# Shaping a helical minibinder for a DUF6907 domain

The surface covered by the binder was largely acidic: a patch of loops and strands, with exposed aromatic side chains lying among aspartates and glutamates. It belonged to the target, a DUF6907 domain-containing protein from Streptomycetaceae.

Target sequence: MSTERAVTILLGNGETATVPEPAWCTTSHDEQVERLADVLHEGPEIGFTVRTPYGFAESLQAALGQFPFASDPELRVPAVTVLVGDSWERFSPAGVVELADGLVVYAGRLRALGVELAAILAAGR

Starting binder, 65 residues in three helices: MSREQLVELFQFLKRLAKEYGAENFKLLQEIVLEKFKNASEEEQQIALKLLKRAAKQVRFVERDR

The predicted pose of the binder on its target:
């Protein structure tokens, strides 16, 4: 049985519902949801940690997510949610790969900019 | 935190996300951190975790327009 694990969800009317929980879901589901449509399964979060002069900052937090009972069928399909700027956005597998590829290219450009800066500072400009 | 406190907290966080817009997540974080500035580190982390979940529900299921 691919969905043998279950979790009990507290609903807005005070009743409970027992729903399947995918193996990748690691959230406790402690929140009360208003409706079944609001149920959210989430996997472990990853993030990009940056050391700054003022400490560590985290950016591009991402996790698997699914709203299995949403009225919109696209939301019922698992996706990767990523915090892009100030907004959570959903990505398909292809979309995540495109994002990841872009980040690799950007990292190379950032390294090149660092080399350029070092040359500028050595020349006293 | 008790179960009743978590329920009340989550309801508050959903209202907050609806009021300020889920697309303003960093502002939501600042508001929550100010509200919980005197709480334990553990309680602050619980509130921030629940805020993420509330914001995702508002952003994707309820659509803020």
């Amino acid at each position: 049985m691919s969905t043998e694990r279950a979790v009990t969800i507290l609903l807005g009317n005070g009743e409970t519902a027992t729903v399947p929980e995918p193996a990748w879901c690691t959230t406790s589901h402690d929140e009360q949801v208003e409706r079944l449509a609001d149920v959210l399964h989430e996997g472990p979060e990853i993030g990009f940690t940056v050391r700054t002069p003022y400490g560590f900052a985290e950016s591009l937090q991402a996790a698997l997510g699914q709203f299995p009972f949403a009225s919109d069928p696209e939301l019922r399909v698992p996706a990767v949610t990523v915090l892009v700027g100030d907004s959570w956005e959903r990505f398909s597998p292809a979309g995540v790969v495109e994002l990841a590829d872009g980040l690799v290219v950007y990292a190379g450009r950032l390294r090149a900019l660092g080399v350029e800066l070092a040359a500028i500072l050595a020349a006293g400009r | 935190m008790s179960r009743e406190q978590l329920v009340e907290l989550f309801q508050f966080l959903k209202r907050l996300a609806k009021e300020y817009g889920a697309e303003n997540f960093k502002l939501l974080q600042e508001i929550v951190l100010e509200k919980f500035k005197n709480a334990s580190e553990e309680e602050q982390q619980i509130a921030l975790k629940l805020l993420k979940r509330a914001a995702k529900q508002v952003r994707f299921v309820e659509r803020d327009r």

Structures and outcomes alike were computed rather than measured, with each effect judged from how a predictive model scored the interfaces. Every variant was built on, and compared with, the best design so far, called the template.

## 1. R59Y and F60I

We begin on the binder's third helix. R59 hydrogen-bonded to target S87 and the W88 backbone and paired with E89, while F60 lay against target F67, W88, E89 and R90.

The variant scored far below the template. The model could not place it with confidence, so any explanation is tentative, but both a charged anchor and a broad aromatic contact had been removed.

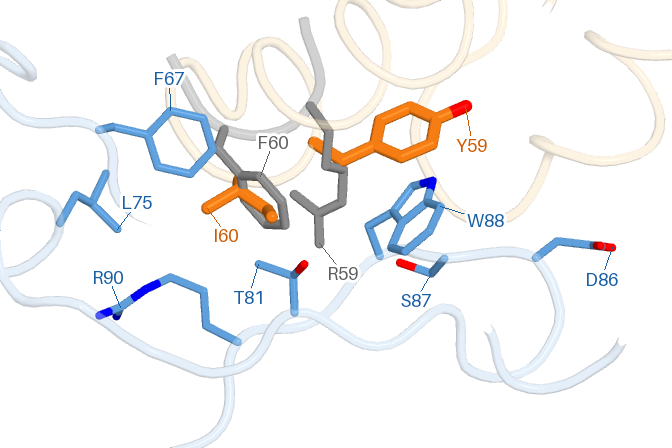
Binder mutations F60I and R59Y near target F67, S87 and W88, with old side chains gray, new ones orange and target residues blue. The close-ups each come from a single predicted structure, whose polar contacts are dashed; only those that persist from model to model count as bonds in the text.

## 2. K49S, R53Q and E62Y

K49 grazed target S28 and D30. R53 formed salt bridges with target E31 and E42 and hydrogen-bonded to the L40 backbone. E62 paired with target R35 but sat near acidic E34 and D38.

By the model, this variant was less likely to bind. Y62 hydrogen-bonded to target D38, but S49 made no lasting contact and Q53 only brushed T27 and E31. Losing the arginine's charge was a plausible cost.

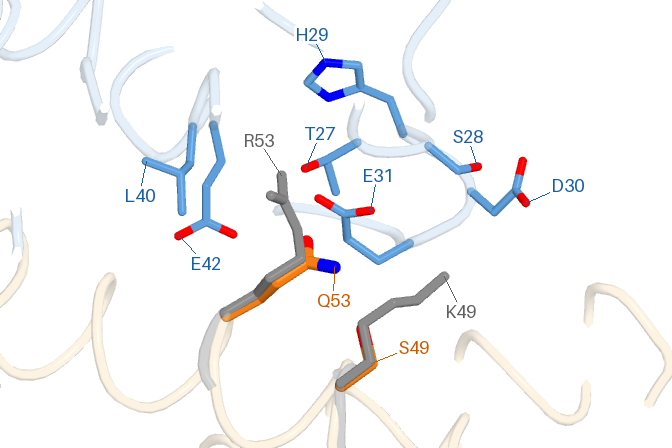
R53Q and K49S near target S28, E31 and E42.

## 3. L6R, N38D and V61S

L6 lightly touched target D30, binder N38 had no stable partner, and V61 rested on target F67.

The combination was inferior by the score. R6 gained a salt bridge with target D30, and binder D38 stayed unengaged. S61 only skimmed its neighbours, suggesting that serine was too small to cover target F67.

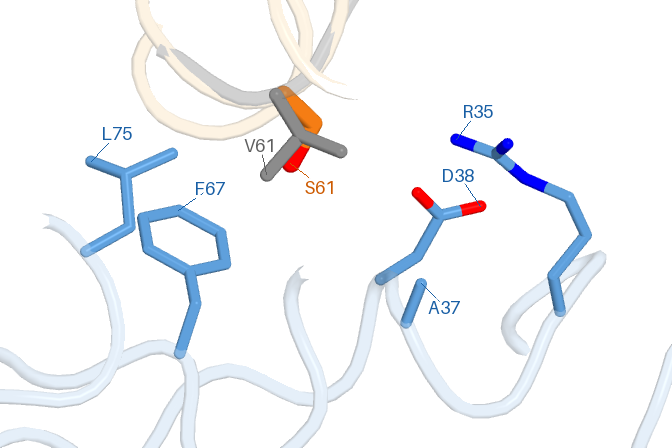
V61S beside target A37, D38 and F67.

## 4. F10L, K49M and F60T

F10 packed against target E31 and Q32, K49 was peripheral, and F60 lay between target F67 and W88.

The score fell far below the template's, and no reliable binding pose emerged. This echoed the earlier F60 replacement, though neither variant isolated that position.

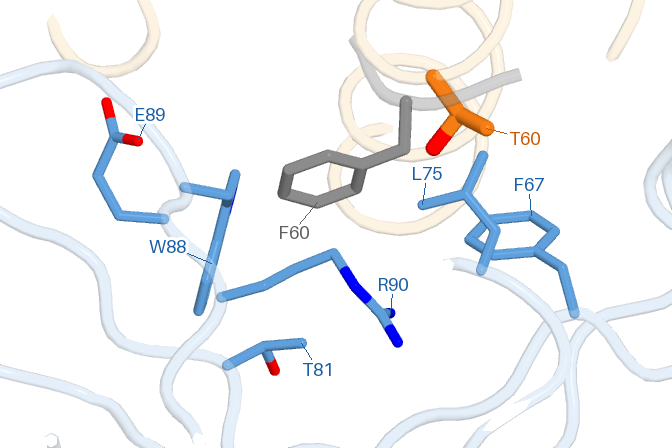
F60T among target F67, W88 and R90.

## 5. A22V, N24L and F25Y

A22 and N24, in a binder loop, grazed target D86. F25, on the second helix, packed against target L83 and W88 and shared a backbone hydrogen bond with D86.

This variant scored below the template. Y25 kept those contacts, and the loop remained marginal. Elsewhere, R53 gained a hydrogen bond to target S28 but lost its E42 salt bridge, and R59 lost its bond to S87. The local contacts offered no clear explanation.

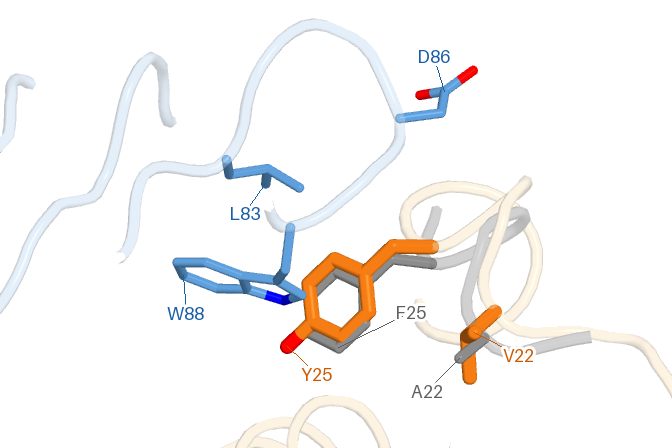
F25Y and A22V near target L83, D86 and W88.

## 6. V7Q and Q57I

V7, on the first helix, leaned on target Q32. Q57 hydrogen-bonded to the backbone of target D38.

The pair scored above the template and was carried forward. Q7 packed against target L10 and Q32, I57 packed against D38, and binder V61 gained contact with target A37. Closer packing may have outweighed the lost hydrogen bond, although either mutation could have been responsible.

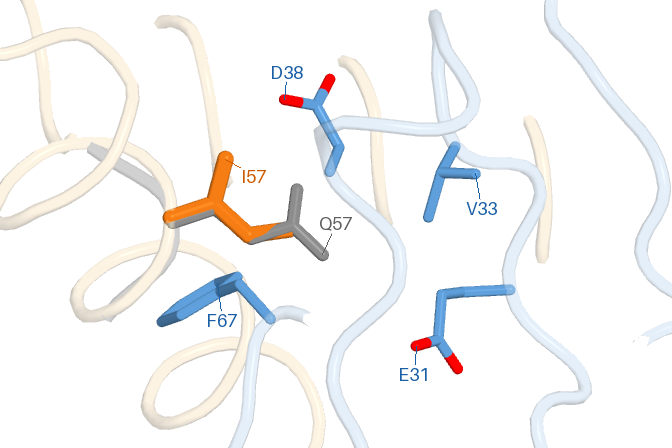
Q57I near target V33, D38 and F67.

## 7. L9I, L13A and V61R

Neither L9 nor L13 engaged the target steadily. V61 sat against target A37 and F67.

The model rated this variant more likely to bind, and it became the template. I9 and A13 stayed off the interface. R61 packed along target A37, F67 and A70, hydrogen-bonded to the A37 backbone and paired with D38, while binder K14 lost its own D38 salt bridge. Arginine's long stem and charged tip probably suited this mixed patch despite nearby target R35, though the other mutations may have contributed.

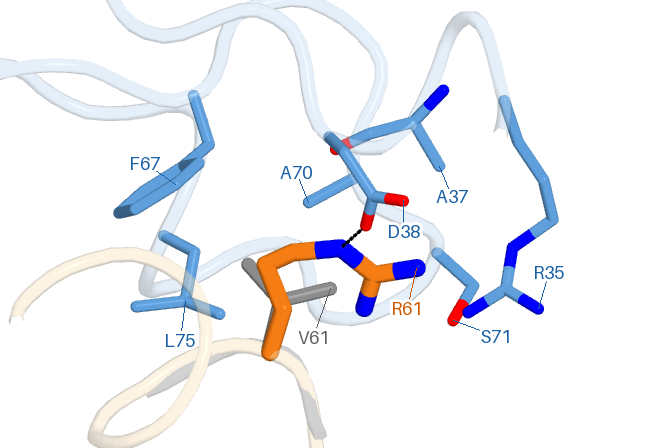
V61R among target R35, A37, D38 and F67.

## 8. F10R and R53A

F10 rested on target E31. R53 reached across target T27 and L40, pairing with E31 and E42.

By the score, the result was greatly inferior. R10 packed against target Q32 and V33 and hydrogen-bonded to the Q32 backbone, but A53 scarcely reached L40. The new arginine apparently could not compensate for what the old side chains had supplied.

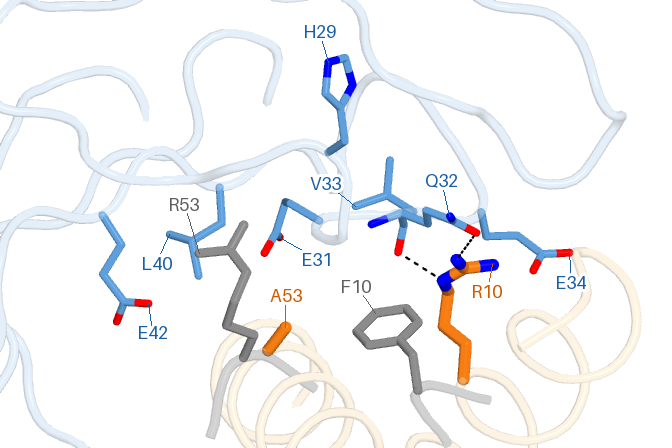
R53A and F10R near target E31, Q32, L40 and E42.

## 9. K14L and I57A

K14 by now only brushed target E34, while I57 packed against target D38 and F67.

This variant scored far below the template. L14 had no steady partner, A57 kept only F67, and R53 lost its hydrogen bond to the target L40 backbone. Bulk at position 57 may have helped seat the helix.

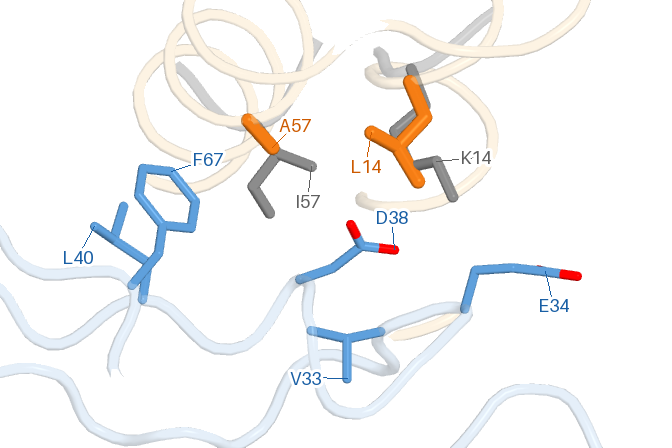
I57A and K14L near target E34, D38 and F67.

## 10. K49Y and E62D

K49 grazed target S28, and E62 lay near the like charge of target D38.

The score was essentially unchanged, so the template stayed. Y49 brushed target T27 and S28, D62 brushed S71, and R61 lost its contacts with A37 and F67. Both mutated positions seemed peripheral, or else gains and losses cancelled.

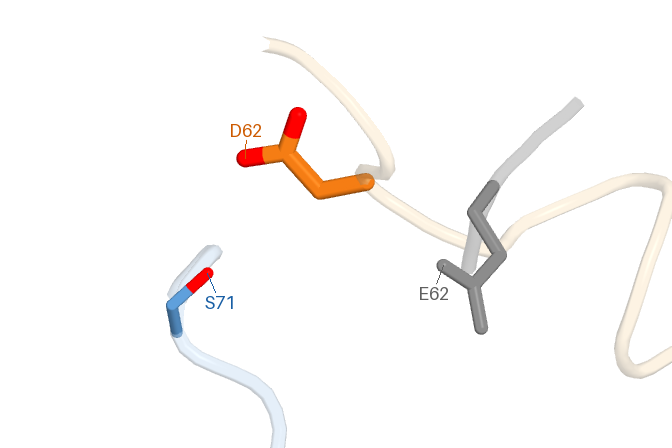
E62D near target S71, with the old binder superimposed on the new pose.

## 11. K56L and R59M

K56 lay along target L40, T81 and W88 and paired with E42. R59 held target S87, W88 and E89.

Binding was less likely by the model. L56 still packed against target L40 and W88, but M59 only skimmed S87 and W88. Although binder K52 picked up the E42 salt bridge, hydrophobic side chains seemed poor substitutes beside these glutamates.

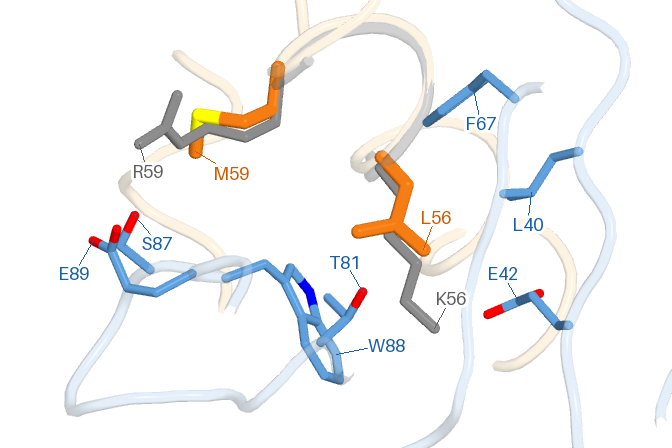
K56L and R59M near target E42, W88 and E89.

## 12. L50H and K52Y

L50 barely met target E31. K52 packed against target W88 and paired with E45.

The variant proved far inferior by the score. H50 hydrogen-bonded to target D30, while Y52 kept the packing and hydrogen-bonded to E58. These new bonds perhaps could not offset the loss of the E45 salt bridge and of binder L6's contact with D30.

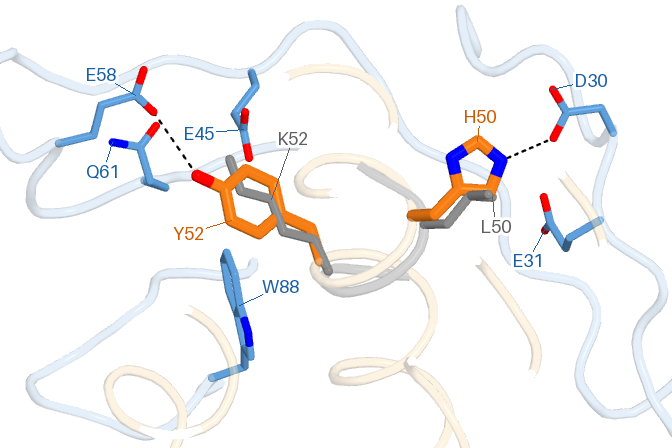
K52Y and L50H near target D30, E45, E58 and W88.

## 13. E23I and F25V

E23 grazed target D86 and S87, and F25 covered target L83, D86 and W88.

The score dropped far below the template's. I23 remained marginal, and V25 kept the backbone hydrogen bond but no longer reached target W88. Lost aromatic packing was a possible cause, with E23I also under suspicion.

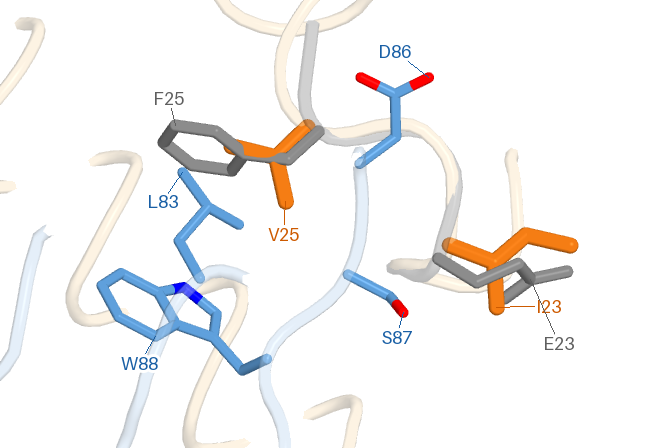
F25V and E23I near target L83, D86 and W88.

## 14. E23I and L50E

Both original residues were at the fringe, E23 by target D86 and S87, and L50 by target E31.

By the model, this variant was much less likely to bind. I23 packed against target S87, while E50 barely touched E31. Binder L6, F10 and R53 lost packing on target D30, E31 and T27, respectively. Placing a glutamate beside that acidic loop may have disturbed it, though E23I could share the blame.

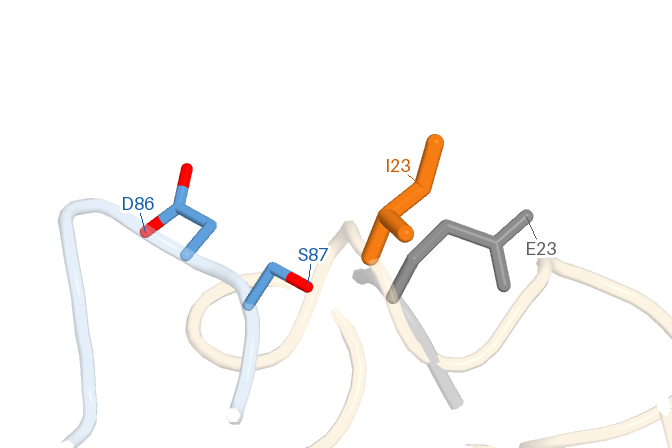
E23I beside target D86 and S87.

## 15. K52Y and R61P

K52 paired with target E45, while R61 paired with target D38 and covered A37, F67 and A70.

This pair scored below the template. Y52 packed against target E45 and W88, and P61 against D38 and F67, but both salt bridges vanished. Proline, lacking a backbone NH, may also have strained the helix.

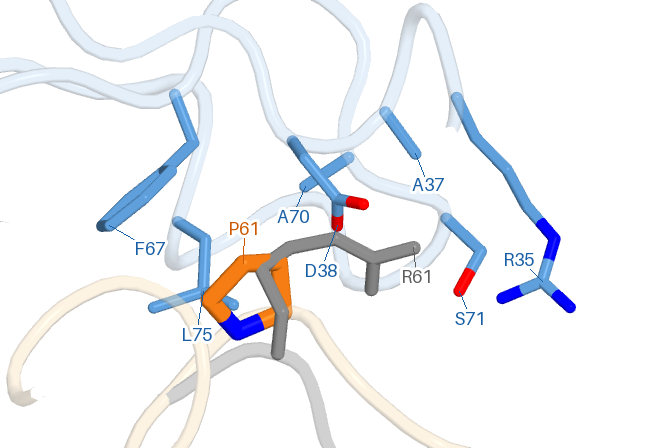
R61P near target A37, D38 and F67.

## 16. K26Y and R53N

K26 now only grazed target D86, whereas R53 still bridged target E31 and E42.

The outcome was far inferior by the score. Y26 packed against target L83 and D86 and hydrogen-bonded to D86 and E58, but N53 hardly reached E31, L40 or E42. As with glutamine and alanine, a shorter, neutral side chain seemed unable to replace R53.

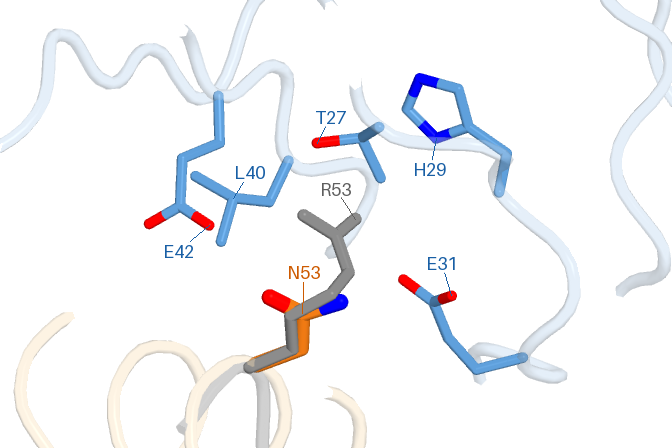
R53N near target E31, L40 and E42.

## 17. K18R and F36Q

Neither K18, on the first helix, nor F36, on the second, had a stable target contact.

The variant scored above the template and replaced it. Both new residues stayed off the interface. Binder L6 gained packing on target E31, and E62 was no longer close to D38. Any effect was presumably indirect; the contacts did not establish its cause.

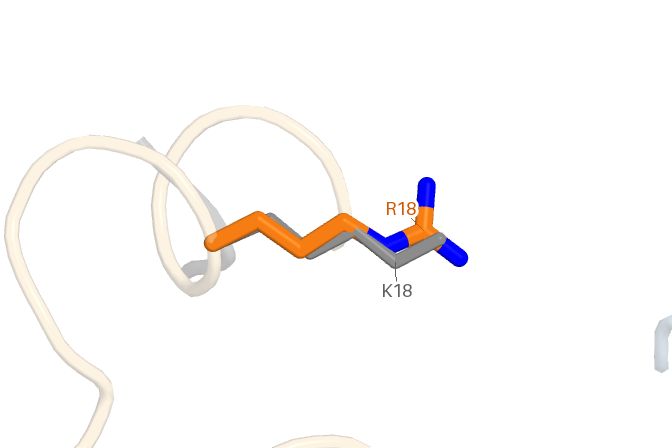
K18R, with no target residue close enough to be drawn.

## What the target wanted

The best design was variant 17, carrying V7Q, L9I, L13A, K18R, F36Q, Q57I and V61R. It scored far above the start, with a confidently predicted interface.

Final sequence: MSREQLQEIFQFAKRLAREYGAENFKLLQEIVLEKQKNASEEEQQIALKLLKRAAKIVRFRERDR

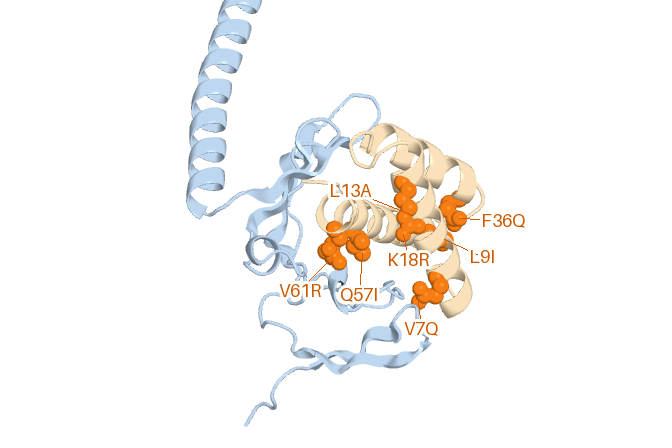
The final complex, with the target pale blue, the binder pale orange and side chains that differ from the start as orange spheres.

Since mutations always came in groups, these lessons are inferences. The predictions favored a third helix with long, positive side chains: K52 for target E45, R53 for E31 and E42, K56 for E42, R59 for E89, and R61 for D38. Among them, they favored hydrophobic bulk, with I57 against target D38 and F67, and F60 across F67 and W88.

On the flanks, they favored F25 on target L83 and W88, and L6, Q7 and F10 along the target's D30–V33 loop, where Q7 and Q11 hydrogen-bonded to the backbone.

They disfavored neutralizing the positive anchors, above all R53, shrinking positions 25, 57 or 60, and replacing L50 or E23 in the combinations tried. Extra hydrogen bonds elsewhere did not rescue variants that gave up these features.